Mutating a minibinder against a DUF4241 protein

The target was a DUF4241 domain-containing protein from Bacillota, or possibly one domain of it.

Target sequence: MYLNEPLLKAVSAGSAGRFLKEGESLRSQPLGELYLPTGKIVANDPCCLFEGTPFTRTVPPGSYPVNLWVWEGGGDKRVAFAGLRFREGAPVRFEMALLAGQDTAELSEDGFYGYGVDSGTGGFMDEQTFLRLTEGLEEWEGGIFSALDDALEKSYVDTYSAANVRLPDSEYNVAAFSSGWGDGGYPSYWGFDAEGQLCCLMTDFCILDL

Starting binder: GEEVDVEEVRRALRKYFPERQEKGGAPLTREEIEEAIRELEALLAEVERIARVNNTKEARVAIYALKMALRKLERLR

Predicted starting complex, target first:
Amino acid sequence: MYLNEPLLKAVSAGSAGRFLKEGESLRSQPLGELYLPTGKIVANDPCCLFEGTPFTRTVPPGSYPVNLWVWEGGGDKRVAFAGLRFREGAPVRFEMALLAGQDTAELSEDGFYGYGVDSGTGGFMDEQTFLRLTEGLEEWEGGIFSALDDALEKSYVDTYSAANVRLPDSEYNVAAFSSGWGDGGYPSYWGFDAEGQLCCLMTDFCILDL
Amino acid sequence: GEEVDVEEVRRALRKYFPERQEKGGAPLTREEIEEAIRELEALLAEVERIARVNNTKEARVAIYALKMALRKLERLR
Repeated sequence: MYLNEPLLKAVSAGSAGRFLKEGESLRSQPLGELYLPTGKIVANDPCCLFEGTPFTRTVPPGSYPVNLWVWEGGGDKRVAFAGLRFREGAPVRFEMALLAGQDTAELSEDGFYGYGVDSGTGGFMDEQTFLRLTEGLEEWEGGIFSALDDALEKSYVDTYSAANVRLPDSEYNVAAFSSGWGDGGYPSYWGFDAEGQLCCLMTDFCILDL
Repeated sequence: GEEVDVEEVRRALRKYFPERQEKGGAPLTREEIEEAIRELEALLAEVERIARVNNTKEARVAIYALKMALRKLERLR
């Protein structure tokens, strides 16, 4: 099972410098809060919406900070990690975030489960936000489509984009961001503090390696 | 009845966006952008034709995804 715990800990603590090559940087970039009315988290490509199954862990309902870790190198700018913070504190242990029916015992040493990105955009949303989006798709062409597309375009620099977009007349929102090197499957990990309390969720976009 | 092939739509989308394993992947060329637009427009037309007779949730999701991808590609043109 692929789990780069030293890297995830260093990124979360703001001390990932030893994982960077000469001329590279990694910067924390807040992306507002995500409203999780059910606490069931869907990670998907919000420009495609093919996947809507939440992770098996549920967090308490609430709104939680979204943070990006933005890598820069060689004139390129990419989202290396994206995460949600559920509790203050530095995580010291991580486990792979799974969908129902996934079993880490079936993975090779380098294998992982991850969500699919089909148009170069990753994202987080509550399960209920996903259902509202997919049930109202025909009505979104002049609303959430334009809002999401416009916000991603406004933030676009080379290969980087990010947006936090509310659905019309609601508190429901979508966090959307470019997905590292583009399309693929990307693993997410639950982080736990020294007391064993769940404190974050982090998607690894595979920009940085051991 | 005739149904939208979601996996065909996903494969078409992935064909024209960078692979996650390609570090420092090059931008699409003008020729690649035009080819992508032609292929995705043709696929959108086929999905819309199917949806007029069989308007499933899968068909609506596929139309959404194709329209979003085309908007992204038009900005690169």

Every structure and effect described here was computed by a model that predicts and rates interfaces; none was measured.

Round 1. The binder's Arg20 was mutated to Phe and Ala65 to Leu. Arg20, in a loop, had grazed the target around Trp181 and Asp183, while Ala65 in helix 3 sat against target Cys48 and Phe50. The variant ranked far worse than the start, and the model could not place it reliably. Leucine may have been too large for the alanine's niche, though the loop mutation could also have been responsible.

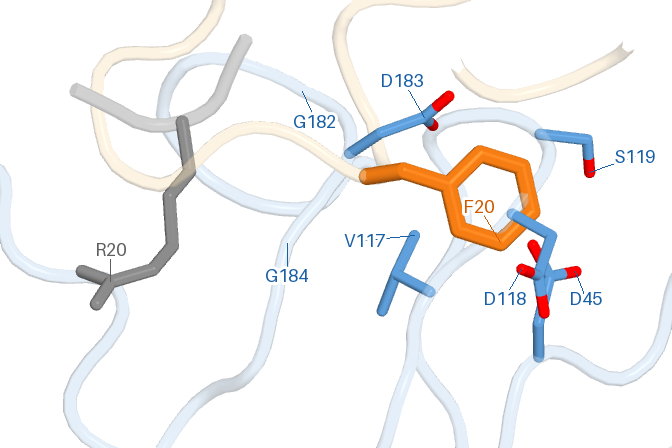
Arg20 (gray) to Phe (orange), overlaid on the earlier pose, with target residues including Asp118, Ser119 and Asp183 in blue. Dashes in these pictures mark polar contacts in a single prediction; the text counts only contacts that most of the models share.

Round 2. Binder Arg10 went to Lys, and the loop's Arg20 to Val. From helix 1, Arg10 had lain against target Phe50 and formed salt bridges with Glu51 and Asp118. The pair was predicted to destabilize the complex severely, leaving no trustworthy pose. Lysine keeps the charge, but it lacks the broad guanidinium group that probably let arginine engage both acids. The valine's share of the loss was unknown.

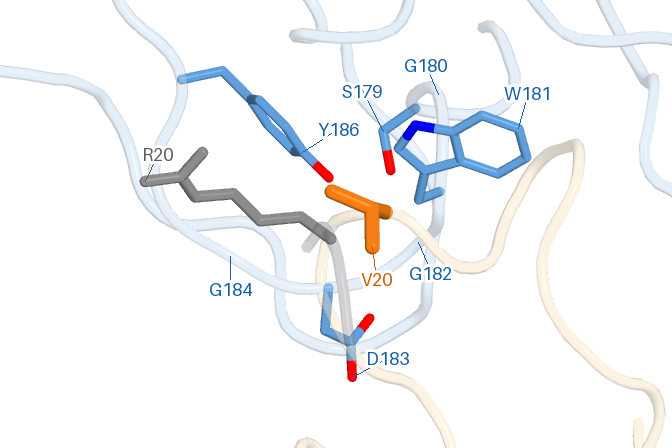
Arg20 to Val, overlaid on the earlier pose near target Trp181, Asp183 and Tyr186.

Round 3. The binder took Phe17 to Asn and Ala65 to Gln. Phe17, in the loop, had rested on target Ser119, and Ala65 on Cys48 and Phe50. This design ranked far below the start, and its position on the target was uncertain. A second larger residue at 65 had now accompanied a heavy loss, which suggested crowding without proving it.

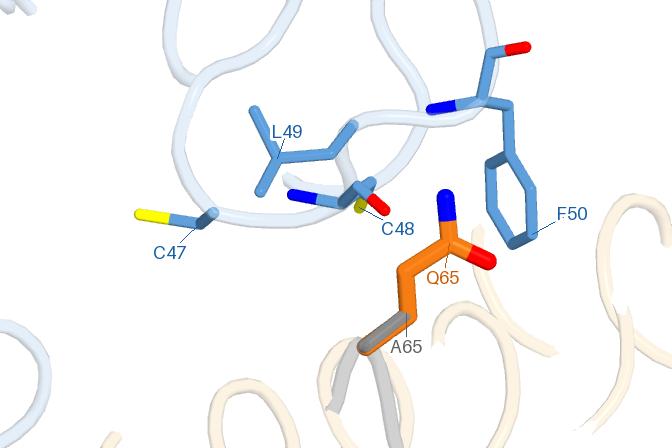
Ala65 to Gln, overlaid on the earlier pose beside target Cys47, Cys48, Leu49 and Phe50.

Round 4. In the binder's helix 3, Arg60 went to Lys, Lys67 to Arg and Arg75 to Pro. Arg60 had touched target Glu138, Lys67 had no consistent partner, and Arg75 had paired with target Asp149 and Glu153. The result ranked worse, so the starting design remained the current lead. Lys60 lay against target Leu137, Arg67 only brushed Glu141, and Pro75 made no lasting contact. Proline seemed the likeliest cause, since it removed the salt bridges and tends to disrupt helices.

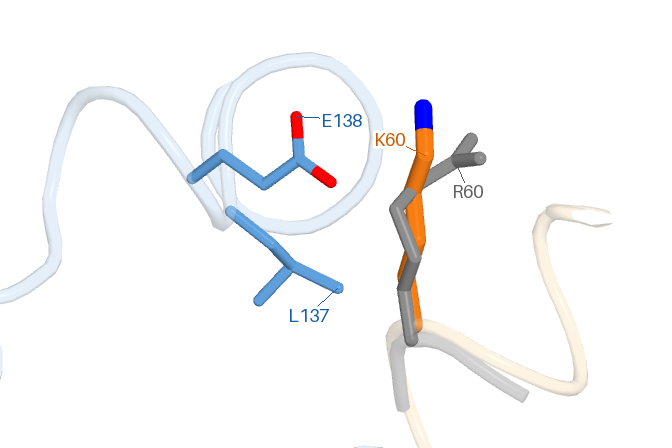
Arg60 to Lys, with target Leu137 and Glu138.

Round 5. The binder mutations were Phe17 to Ile, Asn55 to His and Met68 to Trp. Phe17 had contacted target Ser119, and the loop residue Asn55 had hydrogen-bonded to Glu138. Met68 in helix 3 had nestled among target Cys47, Phe145, Leu148 and Asp149. A large destabilization was predicted, with no dependable binding mode. A rigid indole may not fit where flexible methionine did, but its effect was not isolated.

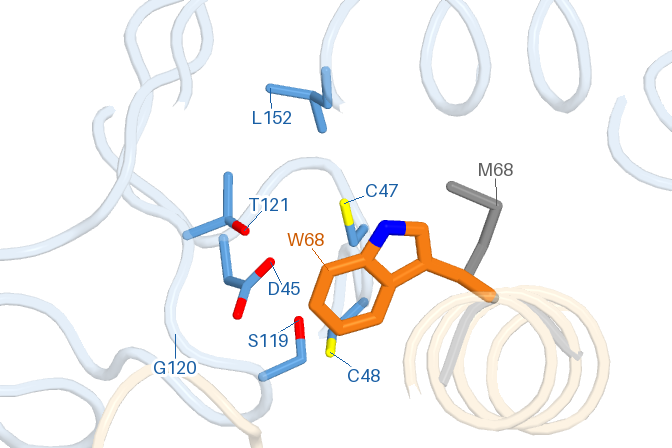
Met68 to Trp, overlaid on the earlier pose near target Cys47, Ser119 and Leu152.

Round 6. In the binder's loop, Phe17, Glu19 and Lys23 were each mutated to His. Phe17 had leaned on target Ser119 and Glu19 had skimmed Trp181, while Lys23 lay on Trp181 close to the target's own Lys21. The set was predicted to stabilize the complex and became the current lead. His17 kept the Ser119 contact and added a hydrogen bond to its backbone, whereas the other histidines found no regular partner. Binder Arg71 gained a salt bridge to target Asp150, and Lys72 lost hydrogen bonds to target Ser119 and Thr121. The new polar contacts and relief of lysine repulsion may both have helped.

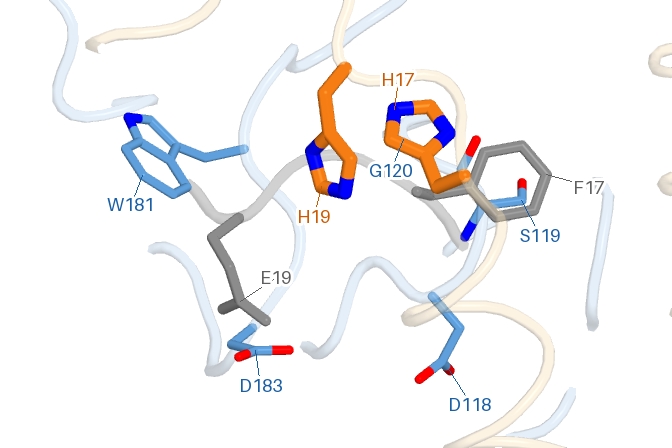
Phe17 to His and Glu19 to His, with target Ser119, Trp181 and Asp183.

Round 7. Binder Leu13 went to Tyr, Arg20 to Leu and Tyr64 to Phe. In the current lead, Leu13 of helix 1 touched target Phe50, and Arg20 touched Thr159. Tyr64 of helix 3 lay among target Cys47, Cys48, Leu49, Leu137 and Phe145, hydrogen-bonded to the Pro46 backbone. The variant ranked far worse. Phe64 stayed in that pocket without the hydrogen bond, Leu20 lost contact, and Tyr13 spread onto target Cys48, Asp118 and Ser119. Binder Arg14 no longer lay against Asp118 and Asp183, so crowding by Tyr13 was as plausible a cause as the missing hydroxyl at 64.

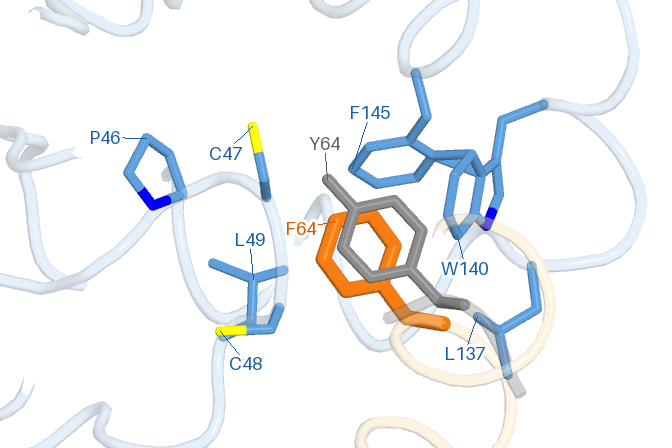
Tyr64 to Phe, with target Pro46, Leu49, Leu137, Trp140 and Phe145.

Round 8. Helix 1 of the binder received Arg10 to Val and Leu13 to Arg. Both old residues had contacted target Phe50, and Arg10 had also bridged Glu51 and Asp118. Together the mutations were predicted to destabilize the complex greatly. Val10 kept only Phe50, and Arg13 made glancing contacts without a salt bridge. Binder Glu22 picked up hydrogen bonds to target Arg78 and Tyr156, but Arg14 lost packing. Apparently a positive charge one helical turn away could not stand in for Arg10.

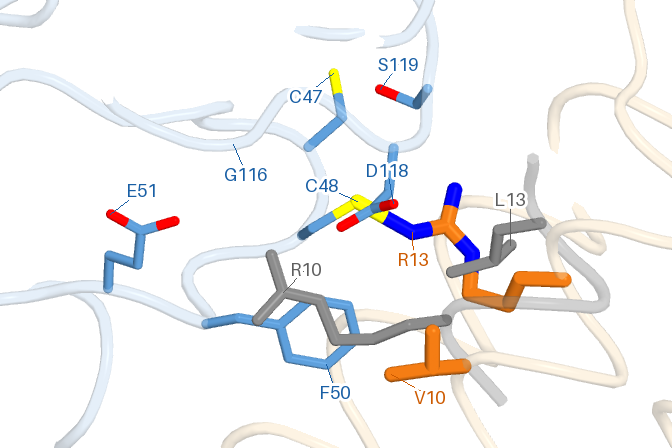
Arg10 to Val and Leu13 to Arg, with target Phe50, Glu51 and Asp118.

Round 9. Binder Arg11 in helix 1 was mutated to Glu, along with Gln21 to Arg and His23 to Arg in the loop. Only Gln21 had held a regular contact, with target Thr159. This design ranked better, and all three mutations were carried forward. Arg21 formed a salt bridge with target Asp158, despite approaching the target's Arg78, and Arg23 settled on Trp181. Glu11 stayed out of the interface. Arginine suits both carboxylates and aromatic rings, so the loop probably contributed, though no mutation was tested alone.

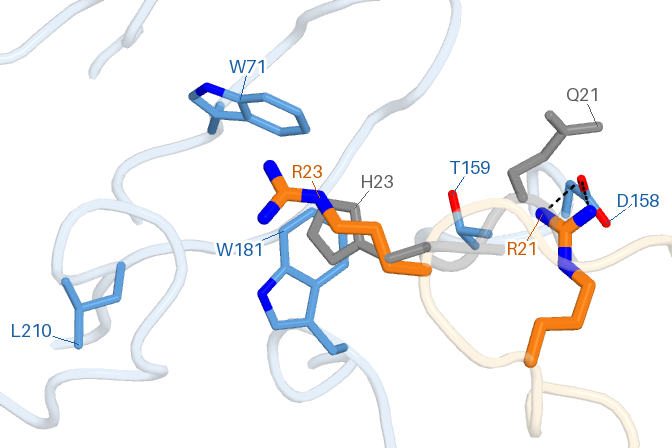
Gln21 to Arg and His23 to Arg near target Asp158, Thr159 and Trp181, with the old binder overlaid on the new pose.

Round 10. The binder took Leu13 to Asn, Arg14 to Met and Lys72 to Glu. Leu13 had touched target Phe50, and its helix 1 neighbor Arg14 had held Asp118 through a salt bridge and a backbone hydrogen bond. Lys72 in helix 3 had only skirted target Cys47, Asp149 and Leu152. The ranking was far worse, and no convincing pose emerged. Losing a hydrophobic contact and a salt bridge while placing an acid near Asp149 could all have hurt.

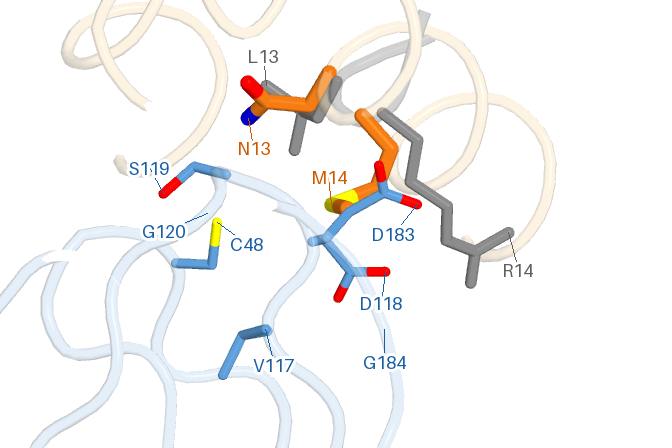
Arg14 to Met and Leu13 to Asn, overlaid on the earlier pose near target Cys48, Asp118 and Asp183.

Round 11. In helix 3, binder Val61 went to Ile and Arg71 to His. Val61 had sat on target Leu49, Phe50 and Leu137, while Arg71 lay against Trp140 and paired with Asp149 and Asp150. Predicted stability was essentially unchanged, and neither mutation was kept. Ile61 additionally reached target Thr134, to which binder Lys57 gained a hydrogen bond. His71 traded the salt bridges for a hydrogen bond to Asp149 and contact with target Phe145. A gain may have offset a loss, or both mutations may have mattered little.

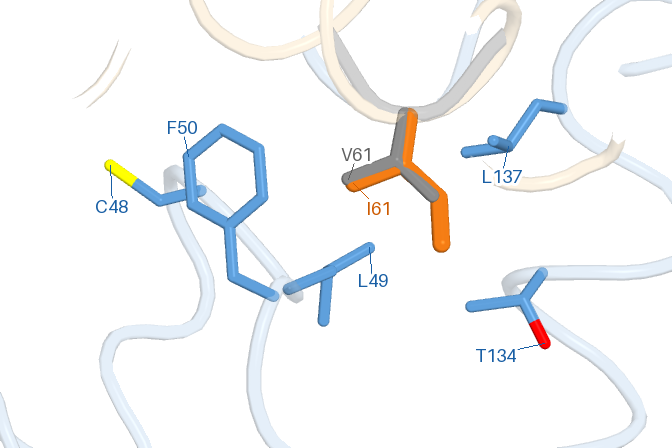
Val61 to Ile, with target Leu49, Phe50, Thr134 and Leu137.

Round 12. Binder Leu13 was mutated to Tyr and Lys67 to Asp. The leucine had rested on target Phe50, and the lysine by now lay on Trp140 and Phe145. The model predicted a much less stable complex. Asp67 retained only Trp140. Tyr13 extended to target Cys48 and Asp118, while binder Arg10 lost packing against Asp118, and Arg14 against Asp183. As in round 7, tyrosine seemed to intrude on the neighboring arginines, although the charge reversal at 67 may also have been costly.

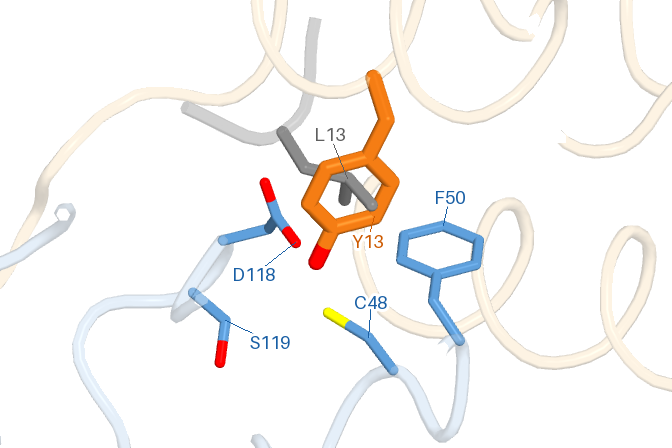
Leu13 to Tyr, with target Cys48, Phe50, Asp118 and Ser119.

Round 13. The binder mutations were Leu13 to Ile and Val61 to Ile. Both old side chains had touched target Phe50, with Val61 also on Leu49 and Leu137. The pair ranked better and became the current lead. Ile13 added target Cys48, Asp118 and Ser119 without costing the nearby arginines their contacts. Ile61 again reached target Thr134, and the hydrogen bond from binder Lys57 returned. Modest aliphatic changes apparently improved the fit around Phe50. Because Ile61 had a different companion in round 11, the credit could not be divided.

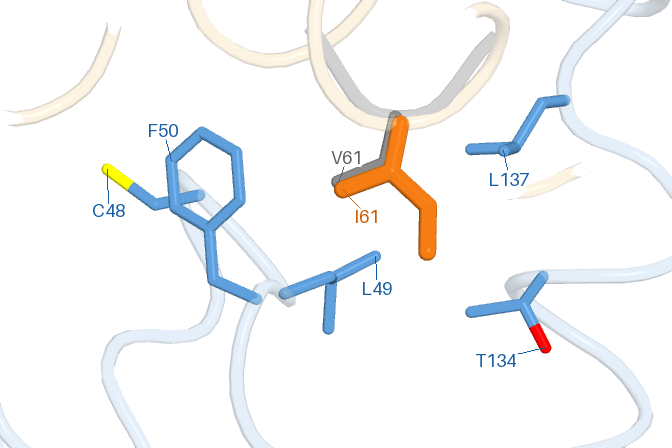
Val61 to Ile, among target Cys48, Leu49, Phe50, Thr134 and Leu137.

Round 14. The binder's loop received His19 to Phe, Arg21 to Glu and Arg23 to Leu. In the current lead, His19 lay on target Tyr156, Arg21 just grazed Arg78, and Arg23 rested on Trp181. These mutations were predicted to destabilize the complex sharply, and the binder could not be positioned with confidence. The modest contacts at stake did not readily explain so large a loss.

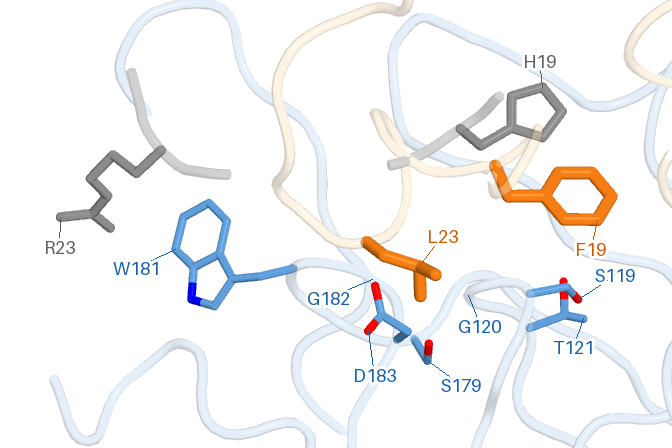
His19 to Phe and Arg23 to Leu, overlaid on the earlier pose near target Ser119, Trp181 and Asp183.

Round 15. Binder Arg14 went to Leu, Arg21 to Ile and Arg75 to Leu. Arg14 had formed a salt bridge with target Asp118, Arg21 had brushed Arg78, and Arg75 had bridged Asp149 and Asp150. The variant ranked far worse and gave no reliable pose. Aliphatic side chains cannot pair with carboxylates, so the likely cause was the simultaneous loss of partners for two acidic patches.

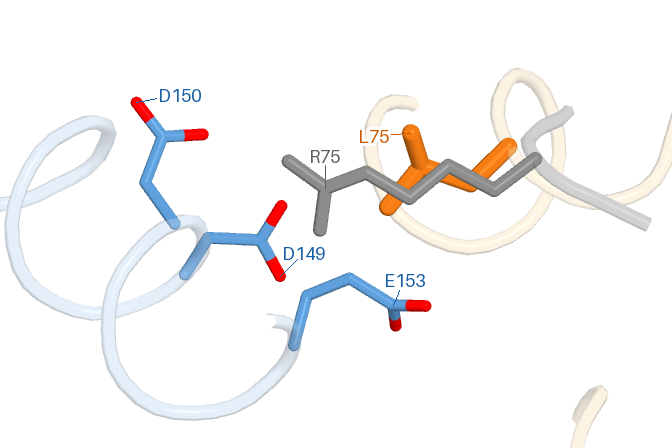
Arg75 to Leu, with target Asp149, Asp150 and Glu153.

Round 16. In the binder's helix 3, Lys57 was mutated to Tyr and Ala65 to Trp. Lys57 had hydrogen-bonded to target Thr134, and Ala65 had sat against Cys48 and Phe50. Strong destabilization was predicted. Tyr57 still touched Thr134 but bonded to the backbone of target Leu49. Trp65 stretched to target Asp118, and binder Arg10 lost both its packing there and its salt bridge to Glu51. The indole probably took space that Arg10 needed, consistent with the poor showing of the Leu65 and Gln65 variants.

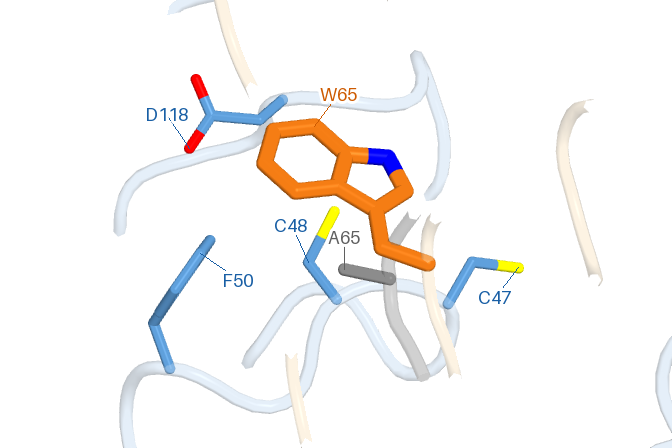
Ala65 to Trp, with target Cys47, Cys48, Phe50 and Asp118.

Round 17. The binder took Arg23 to Phe, Lys67 to Val and Arg75 to His. Arg23 and Lys67 had lain on target Trp181 and Trp140 respectively, and Arg75 had paired with Asp149 and Asp150. Against the current lead, this ranked far worse. Neither Phe23 nor Val67 held on to its tryptophan, so added hydrophobicity brought no added packing. His75 hydrogen-bonded to Asp149 and still touched target Glu153, but a shorter, mostly neutral side chain was probably a poor substitute among these acids.

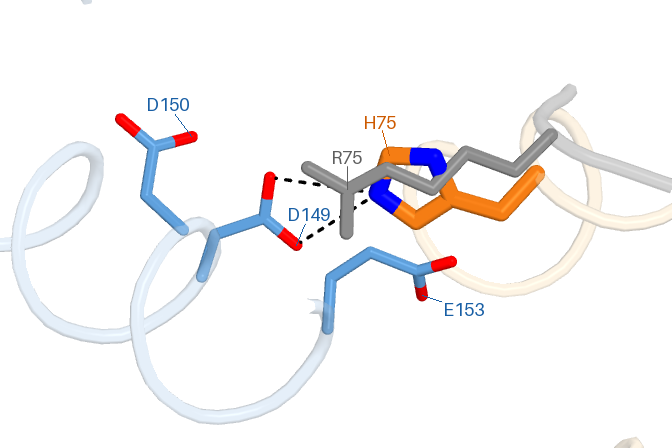
Arg75 to His, beside target Asp149, Asp150 and Glu153.

Round 18. Binder Val6 went to Tyr and Lys72 to Trp. Val6 in helix 1 had touched target Phe50, while Lys72 contacted Cys47 and formed a salt bridge with Asp149. The variant ranked worse and was set aside. Tyr6 stayed on Phe50, but Trp72 gave up the lysine's partners for target Glu153 and Tyr156. That new packing presumably did not repay the lost salt bridge, although extra bulk at 6 may have contributed.

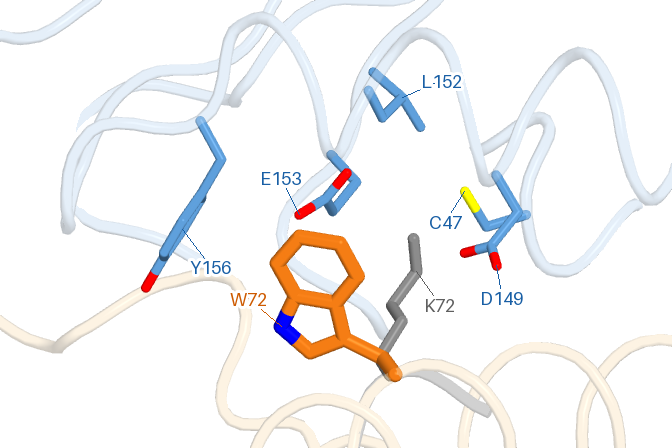
Lys72 to Trp, with target Cys47, Asp149, Glu153 and Tyr156.

The best design overall came from round 13. It ranked far better than the start and had a confidently predicted interface. Its net mutations were Arg11 to Glu, Leu13 to Ile, Phe17 to His, Glu19 to His, Gln21 to Arg, Lys23 to Arg and Val61 to Ile.

Final binder: GEEVDVEEVREAIRKYHPHRRERGGAPLTREEIEEAIRELEALLAEVERIARVNNTKEARIAIYALKMALRKLERLR

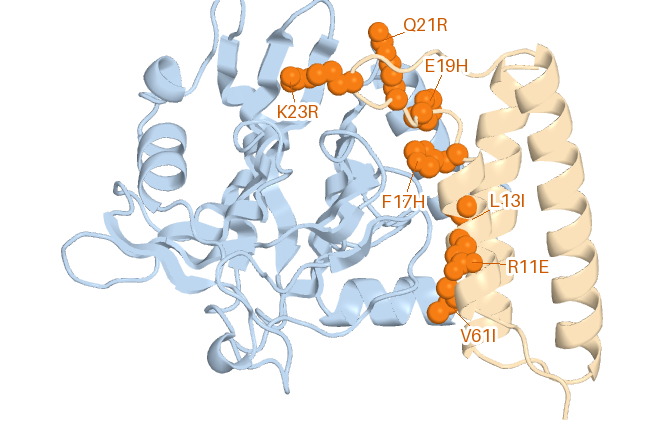
The whole final complex, with the target pale blue, the binder pale orange and the side chains that differ from the start as orange spheres.

The predictions favored a closely fitted hydrophobic center around the target's Cys47 to Phe50 loop, Leu137 and Phe145. The binder supplied it with Val6, Ile13 and Ile61, a small Ala65, a flexible Met68, and Tyr64 with its hydrogen bond to the target backbone. Around that center, they favored long, positive side chains: binder Arg10 and Arg14 facing target Glu51, Asp118 and Asp183, and binder Arg71, Lys72 and Arg75 facing Asp149, Asp150 and Glu153. In the binder's loop, the preferred designs had a hydrogen-bonding His17 beside target Ser119 and an Arg23 on Trp181.

The choices to avoid, by the same predictions, were larger residues at binder position 65, aromatic or polar ones at 13, tryptophan at 68 or 72, hydrophobic replacements for Arg20 or Arg23, and loss of the arginines at 10, 14 or 75. Since every round combined mutations, the firmest of these inferences were the ones that recurred, as at positions 13, 65 and 75.